The starting design is a helical minibinder of 88 residues, modelled with two helices lying against a head-tail connector protein from Pumilibacteraceae.

Target: MISLQETKEFLRVDDDTEDALISSLIVTAKVLVEDVLRRPLADFDRIPEPIYQAMLIVTATLYEERQVSKDKSGVSVTDTLDMIRRMLFAYRKGAF

Starting design: SDEDDEEDEELLRQIEGLEREMESASRLIQRLIQVIEDDDDGDDDNSELAKRLREAKEESEKRFKALIRRLRRELERRRARRRRRRRR

Computed backbone of the complex, before any changes:
Amino acid sequence: MISLQETKEFLRVDDDTEDALISSLIVTAKVLVEDVLRRPLADFDRIPEPIYQAMLIVTATLYEERQVSKDKSGVSVTDTLDMIRRMLFAYRKGAF
Amino acid sequence: SDEDDEEDEELLRQIEGLEREMESASRLIQRLIQVIEDDDDGDDDNSELAKRLREAKEESEKRFKALIRRLRRELERRRARRRRRRRR
Repeated sequence: MISLQETKEFLRVDDDTEDALISSLIVTAKVLVEDVLRRPLADFDRIPEPIYQAMLIVTATLYEERQVSKDKSGVSVTDTLDMIRRMLFAYRKGAF
Repeated sequence: SDEDDEEDEELLRQIEGLEREMESASRLIQRLIQVIEDDDDGDDDNSELAKRLREAKEESEKRFKALIRRLRRELERRRARRRRRRRR
């Protein structure tokens, strides 16, 4: 699991008021990344760096998409998942 | 007193903030579930993803509710202490 503090640094969030929200988004990102991998993150003794970066990217996409205003633009979750699917191809169970 | 009122108002603001964040997280996760379920491919992989997203939504709500409950107990504890002091 990626660290809350490193995630906040990636998001450029500098206070603690959204820690519960960000933690929930990290768990949601884990579900999405594990679906891309077709395997649990627990399969890895140490999470490979590309998977760790994918977790950060998906979490950031969710963080930007959680806003009440629909007018704010961000990378869509679907586009982000397509990118991480390509990025993580070699790590997928049964990918070949 | 003004200090007691400010302490209570701060706790109430924190509770309201957590409630708004919980709703935002729940709405986002529910939207993802809906997108997956509206995909008429309808295979077992989509059903499993939706199930795991529902579990993540429930975990999120449980986490927020525990935090909110803790703050509400703190508010009640402070109010009870003030009532005891006034009756002395």

On binder helix 1, E21 rests against target E18 and L21, L28 against L62 and E65, and L32 against V77. On helix 2, D45 forms a salt bridge with target R38, L49 meets D35, L53 covers V31 and L32, S60 hydrogen-bonds to S24, and F64 lies on A20 and L21.

All structures and outcomes here are computed, not measured. Each round makes replacements in the binder and is compared with the best design so far, the parent sequence.

Binder E21 lies against target E18 and L21. What does the shorter, branched side chain of E21T do?

Result: Predicted affinity falls sharply. T21 keeps target L21 but loses E18, and binder R63 now meets target A20. Threonine may lack the reach, and it suits a helix less well.

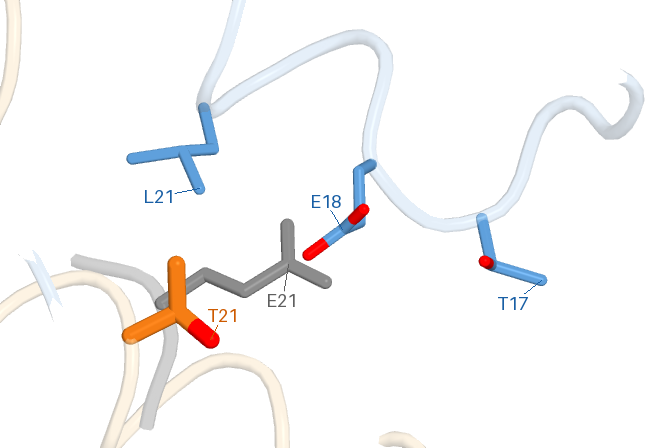
E21T beside target T17, E18 and L21, with the old side chain gray, the new one orange and target residues blue. Each close-up shows one of several predicted models, with close polar atoms joined by dashes; the text counts only contacts that most of the models share.

Binder Q14 has no lasting contact with the target. What happens with Q14F?

Result: Predicted affinity falls. The ring does reach target T17, so an added contact is no guarantee of a gain.

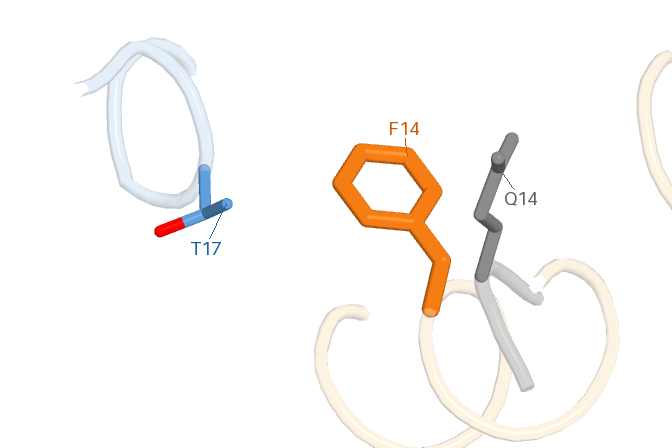
Q14F with target T17.

How does E21P fare, putting proline where the glutamate meets target E18 and L21?

Result: Predicted affinity drops steeply, and the binder has no reliable placement. Proline lacks a backbone hydrogen-bond donor and probably disrupts helix 1.

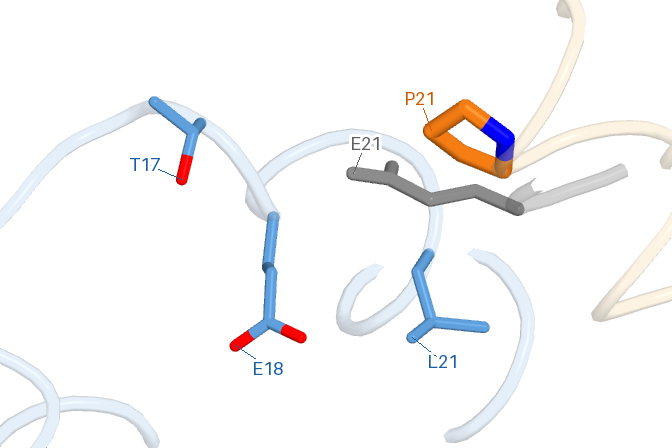
E21P with target T17, E18 and L21.

Binder L28 sits on target L62 and E65, while R31 only grazes E65 and K70. What follows from L28Y+R31K?

Result: There is a large fall in predicted affinity, with no dependable binding position. Tyrosine may fit the leucine's space poorly, though either replacement could be responsible.

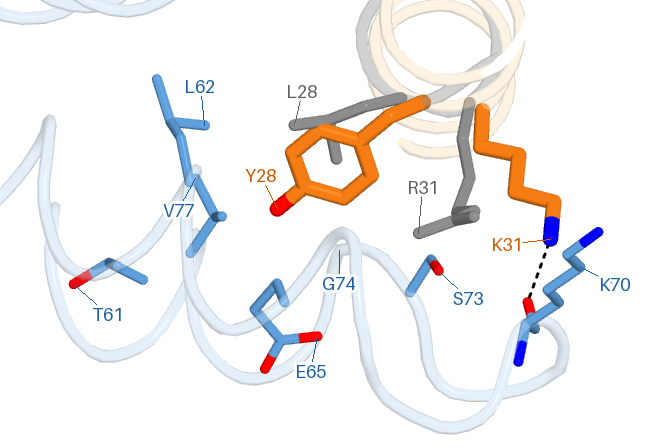
L28Y+R31K near target L62, E65, K70 and S73.

What about A25L+L28M, where binder A25 just brushes target L21 and L28 rests on L62 and E65?

Result: Predicted affinity falls. Binder L25 reaches target L21 and L25, M28 adds R66, and binder R52 meets target V31. These extra contacts do not explain the loss.

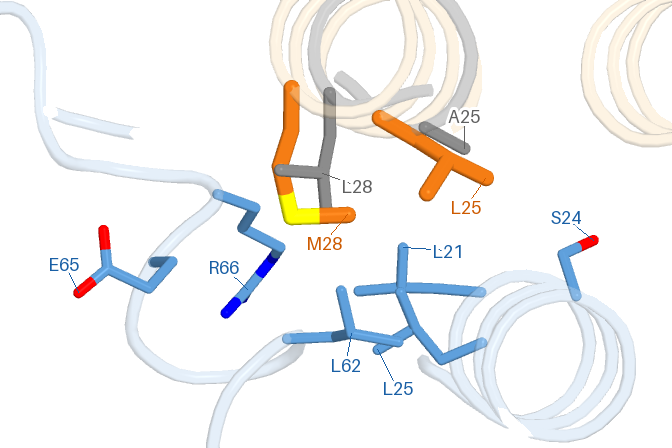
A25L+L28M with target L21, L25, L62, E65 and R66.

Binder L28 contacts target L62 and E65, and F64 covers A20 and L21. What happens when L28G+F64L shrinks both?

Result: Predicted affinity falls a long way, and the placement becomes uncertain. Both helices give up hydrophobic surface, and glycine may also loosen helix 1.

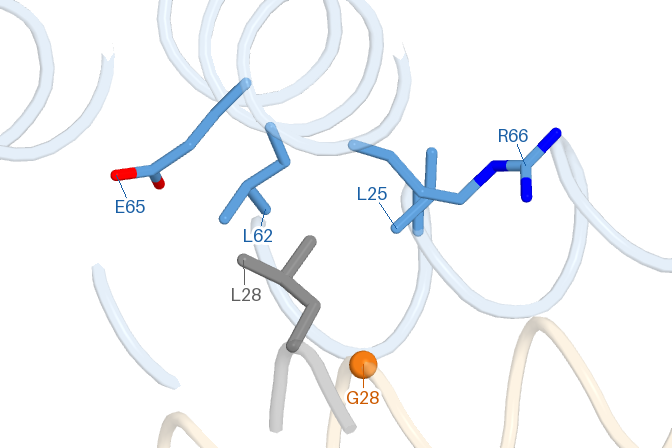
L28G with target L25, L62, E65 and R66.

Binder E21 and F64 both touch target L21, with E18 and A20 as their other respective partners. What if E21L+F64Q makes the first greasy and the second polar?

Result: Again predicted affinity falls heavily, leaving no convincing pose. Glutamine is probably a poor cover for a hydrophobic patch, but its effect cannot be separated from the leucine's.

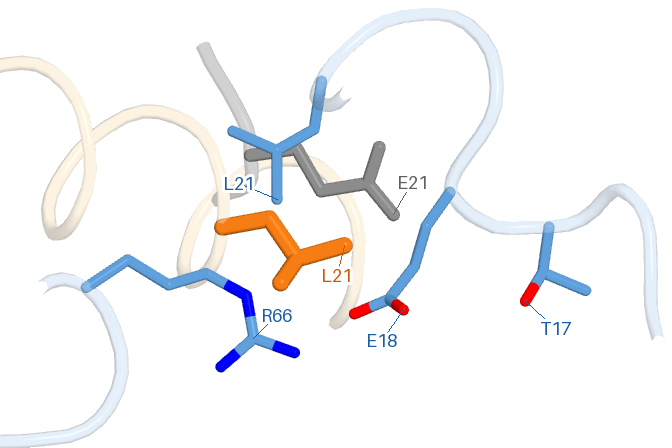
E21L with target T17, E18, L21 and R66.

Binder V35 makes no consistent target contact. What does V35M change?

Result: Predicted affinity rises, and V35M enters the parent sequence. M35 settles against target G74, and binder R52 meets target V31. Glycine has no side chain, so it plausibly leaves room that a long, flexible methionine can fill.

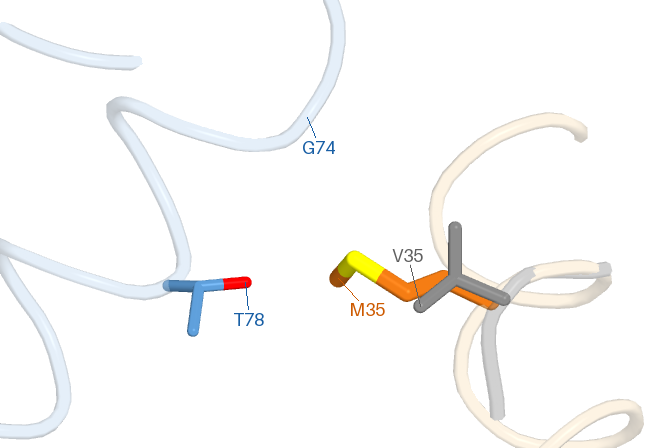
V35M with target G74 and T78.

Binder L49 leans on target D35. Does L49I, which only moves a branch, matter?

Result: Predicted affinity falls. I49 still touches target D35, but binder E21 loses target L21. Branching next to the backbone may shift how the helices sit.

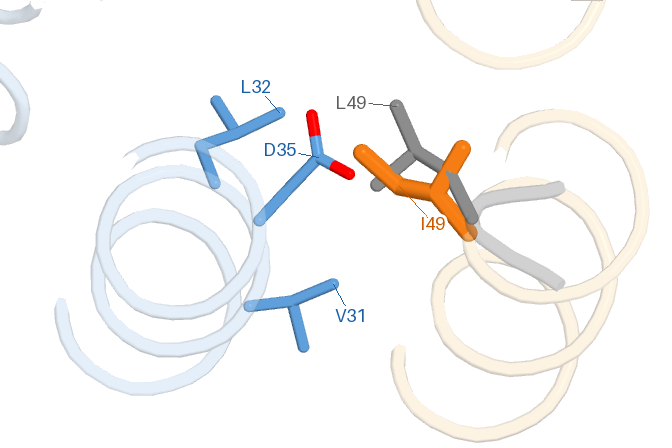
L49I with target V31, L32 and D35.

In this parent sequence, binder R31 hydrogen-bonds to target S73 and the backbone of E65, while R52 lies along target V31. What comes of R31S+R52F?

Result: The fall in predicted affinity is large, and no pose can be trusted. Serine is probably too short for those hydrogen bonds, and losing two positive charges may also hurt near an acidic surface.

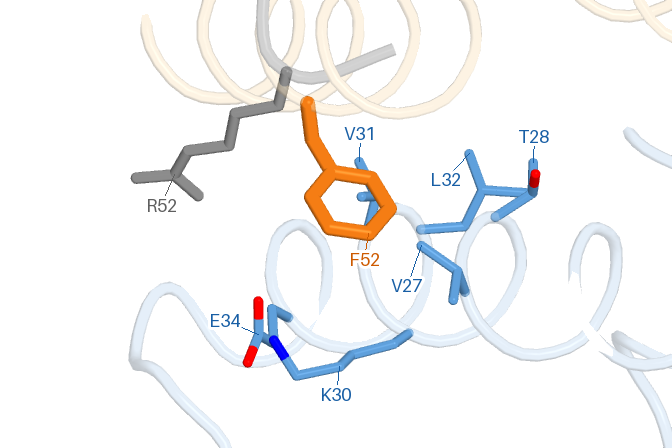
R52F, with the variant overlaid on the parent's pose, near target V27, V31 and E34.

Binder L32 touches target V77, and R52 touches V31. How does the chemically conservative L32M+R52K fare?

Result: Predicted affinity falls sharply. M32 adds target L62 and binder L53 meets target L32, but K52 hardly reaches V31. Binder E21 also loses target E18, and R31 its bond to S73. Similar chemistry need not preserve the fit.

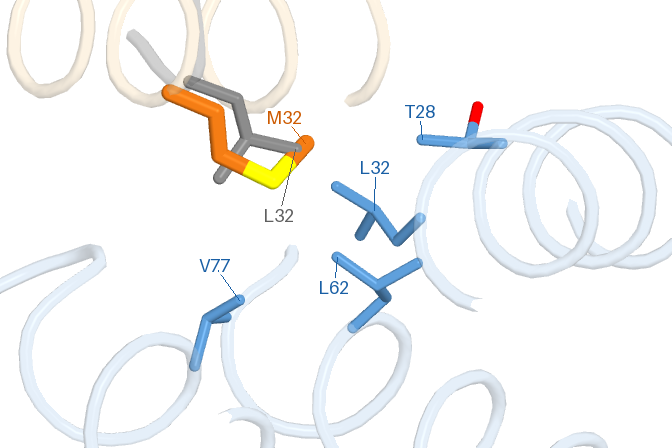
L32M with target T28, L32, L62 and V77.

What do the aromatic rings of L49Y+L53W do where binder leucines meet target D35 and V31?

Result: Predicted affinity drops far, and the binder adopts a different pose. Y49 now meets target F10, and W53 meets Q53, I57 and M87. The rings may be too bulky together for the original site.

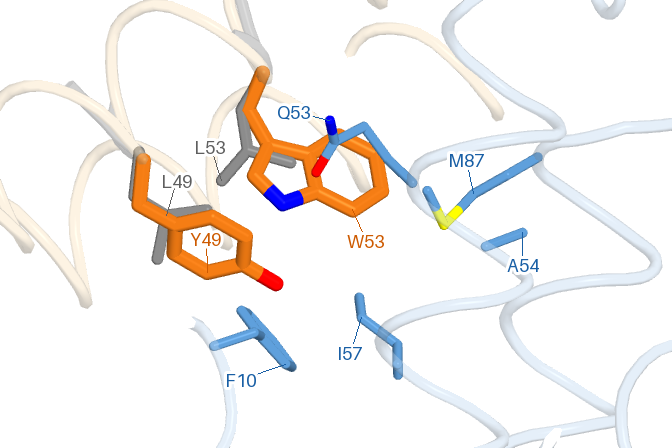
L49Y+L53W, with the parent binder overlaid on the variant's pose, near target F10, Q53, I57 and M87.

Binder L32 rests on target V77, and L67 skims A20. What is the effect of L32Y+L67D?

Result: Predicted affinity falls substantially. Y32 adds target L62 and a hydrogen bond to E65, while D67 stays marginal. Binder R31 and D45 gain salt bridges to target E65 and R38. However, R31 loses its hydrogen bonds to S73 and the E65 backbone, and binder S24 loses one to the R66 backbone. Those losses may outweigh the gains.

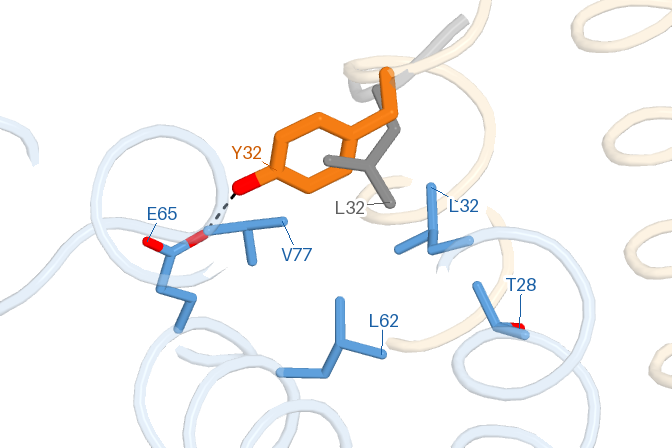
L32Y with target L32, L62, E65 and V77.

Binder R31 bonds to target S73 and the E65 backbone, and L53 covers V31. What does R31E+L53M bring?

Result: It brings a steep fall in predicted affinity. M53 spreads across target T28, V31 and L32, but E31 holds no lasting contact. The charge reversal is a likely culprit, since glutamate cannot donate arginine's hydrogen bonds and would repel target E65.

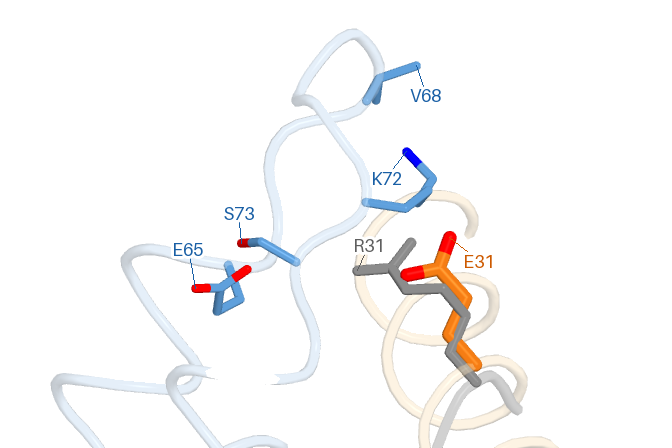
R31E with target E65, V68, K72 and S73.

Binder G17 has no regular target partner, and D45 now only grazes target D35. What happens with G17K+D45R?

Result: Predicted affinity rises, and both replacements join V35M in the parent sequence. K17 hydrogen-bonds to the backbone of target T17, and binder E59 meets target V27. Replacing glycine may also steady helix 1. Yet R45 lies near the like-charged target R38, binder E21 stays near E18 but loses its packing, and R31 loses its E65 backbone bond. Neither replacement can take the credit alone.

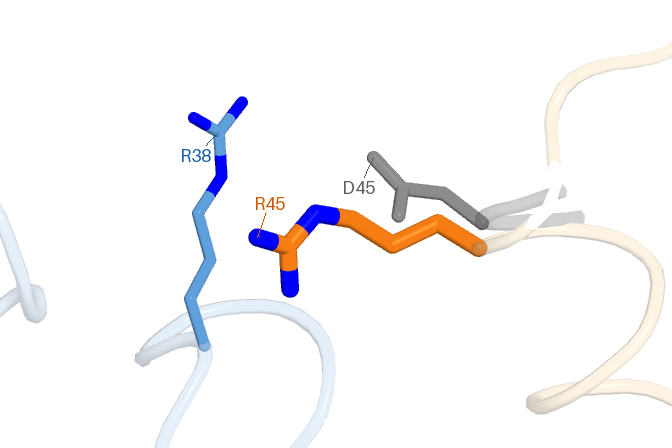
D45R with target R38.

Binder R52 lies along target V31. How does R52Y compare?

Result: Predicted affinity falls. Y52 keeps V31 and binder E21 regains target L21, but binder E59 loses target V27, and R63 loses its packing on A20 and S23. The ring may unsettle the fit farther along helix 2.

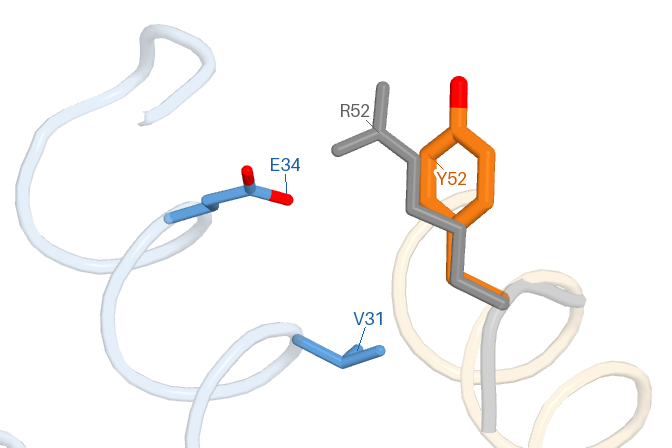
R52Y with target V31 and E34.

Binder Q14 lacks a persistent contact, and S24 lightly touches target R66. What does Q14F+S24Q do?

Result: Predicted affinity is essentially unchanged, so the parent sequence stays. F14 reaches target T17, and Q24 brushes L21, R66 and Q67. Binder E21 regains target L21, while E59 and R63 lose their packing. Gains and losses may cancel.

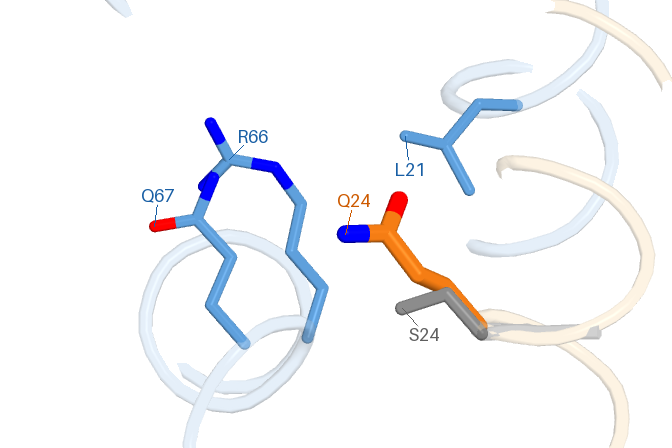
S24Q with target L21, R66 and Q67.

The best design overall carries G17K+V35M+D45R, and its predicted affinity is far above that of the start, with a confidently modelled interface.

Final design: SDEDDEEDEELLRQIEKLEREMESASRLIQRLIQMIEDDDDGDDRNSELAKRLREAKEESEKRFKALIRRLRRELERRRARRRRRRRR

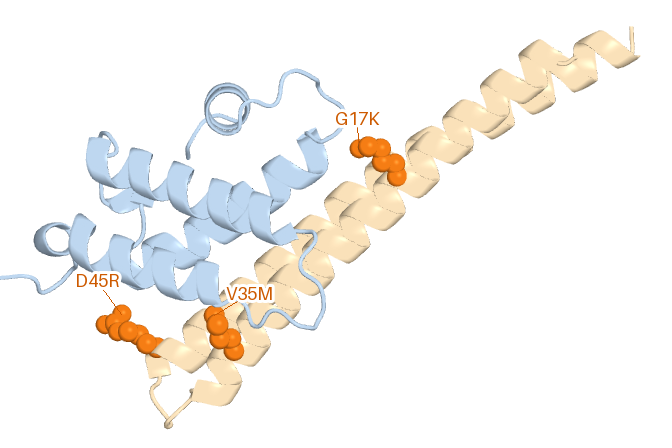
The final complex, with the target pale blue, the binder pale orange and side chains that differ from the start as orange spheres.

What, then, does this target want? The predictions favor a hydrophobic core: binder L28 on target L62, L32 on V77, L53 on V31, and F64 on A20 and L21, with L49 against D35. Around it they favor long or polar side chains: binder K17 bonding to the backbone of target T17, R52 along V31, E59 on V27, and S60 and R63 bonding to S24. Methionine is favored at binder position 35, although its G74 contact is not a steady feature of the final model. R45 comes only as a partner of K17, and its own value is unknown.

The predictions also favor keeping binder E21 and R31, though their contacts vary between models. They weigh against proline or threonine at 21, isoleucine at 49 and tyrosine at 52. With less certainty, because these came in pairs, they discourage shrinking the core, swapping its leucines for aromatic rings, or making position 31 acidic.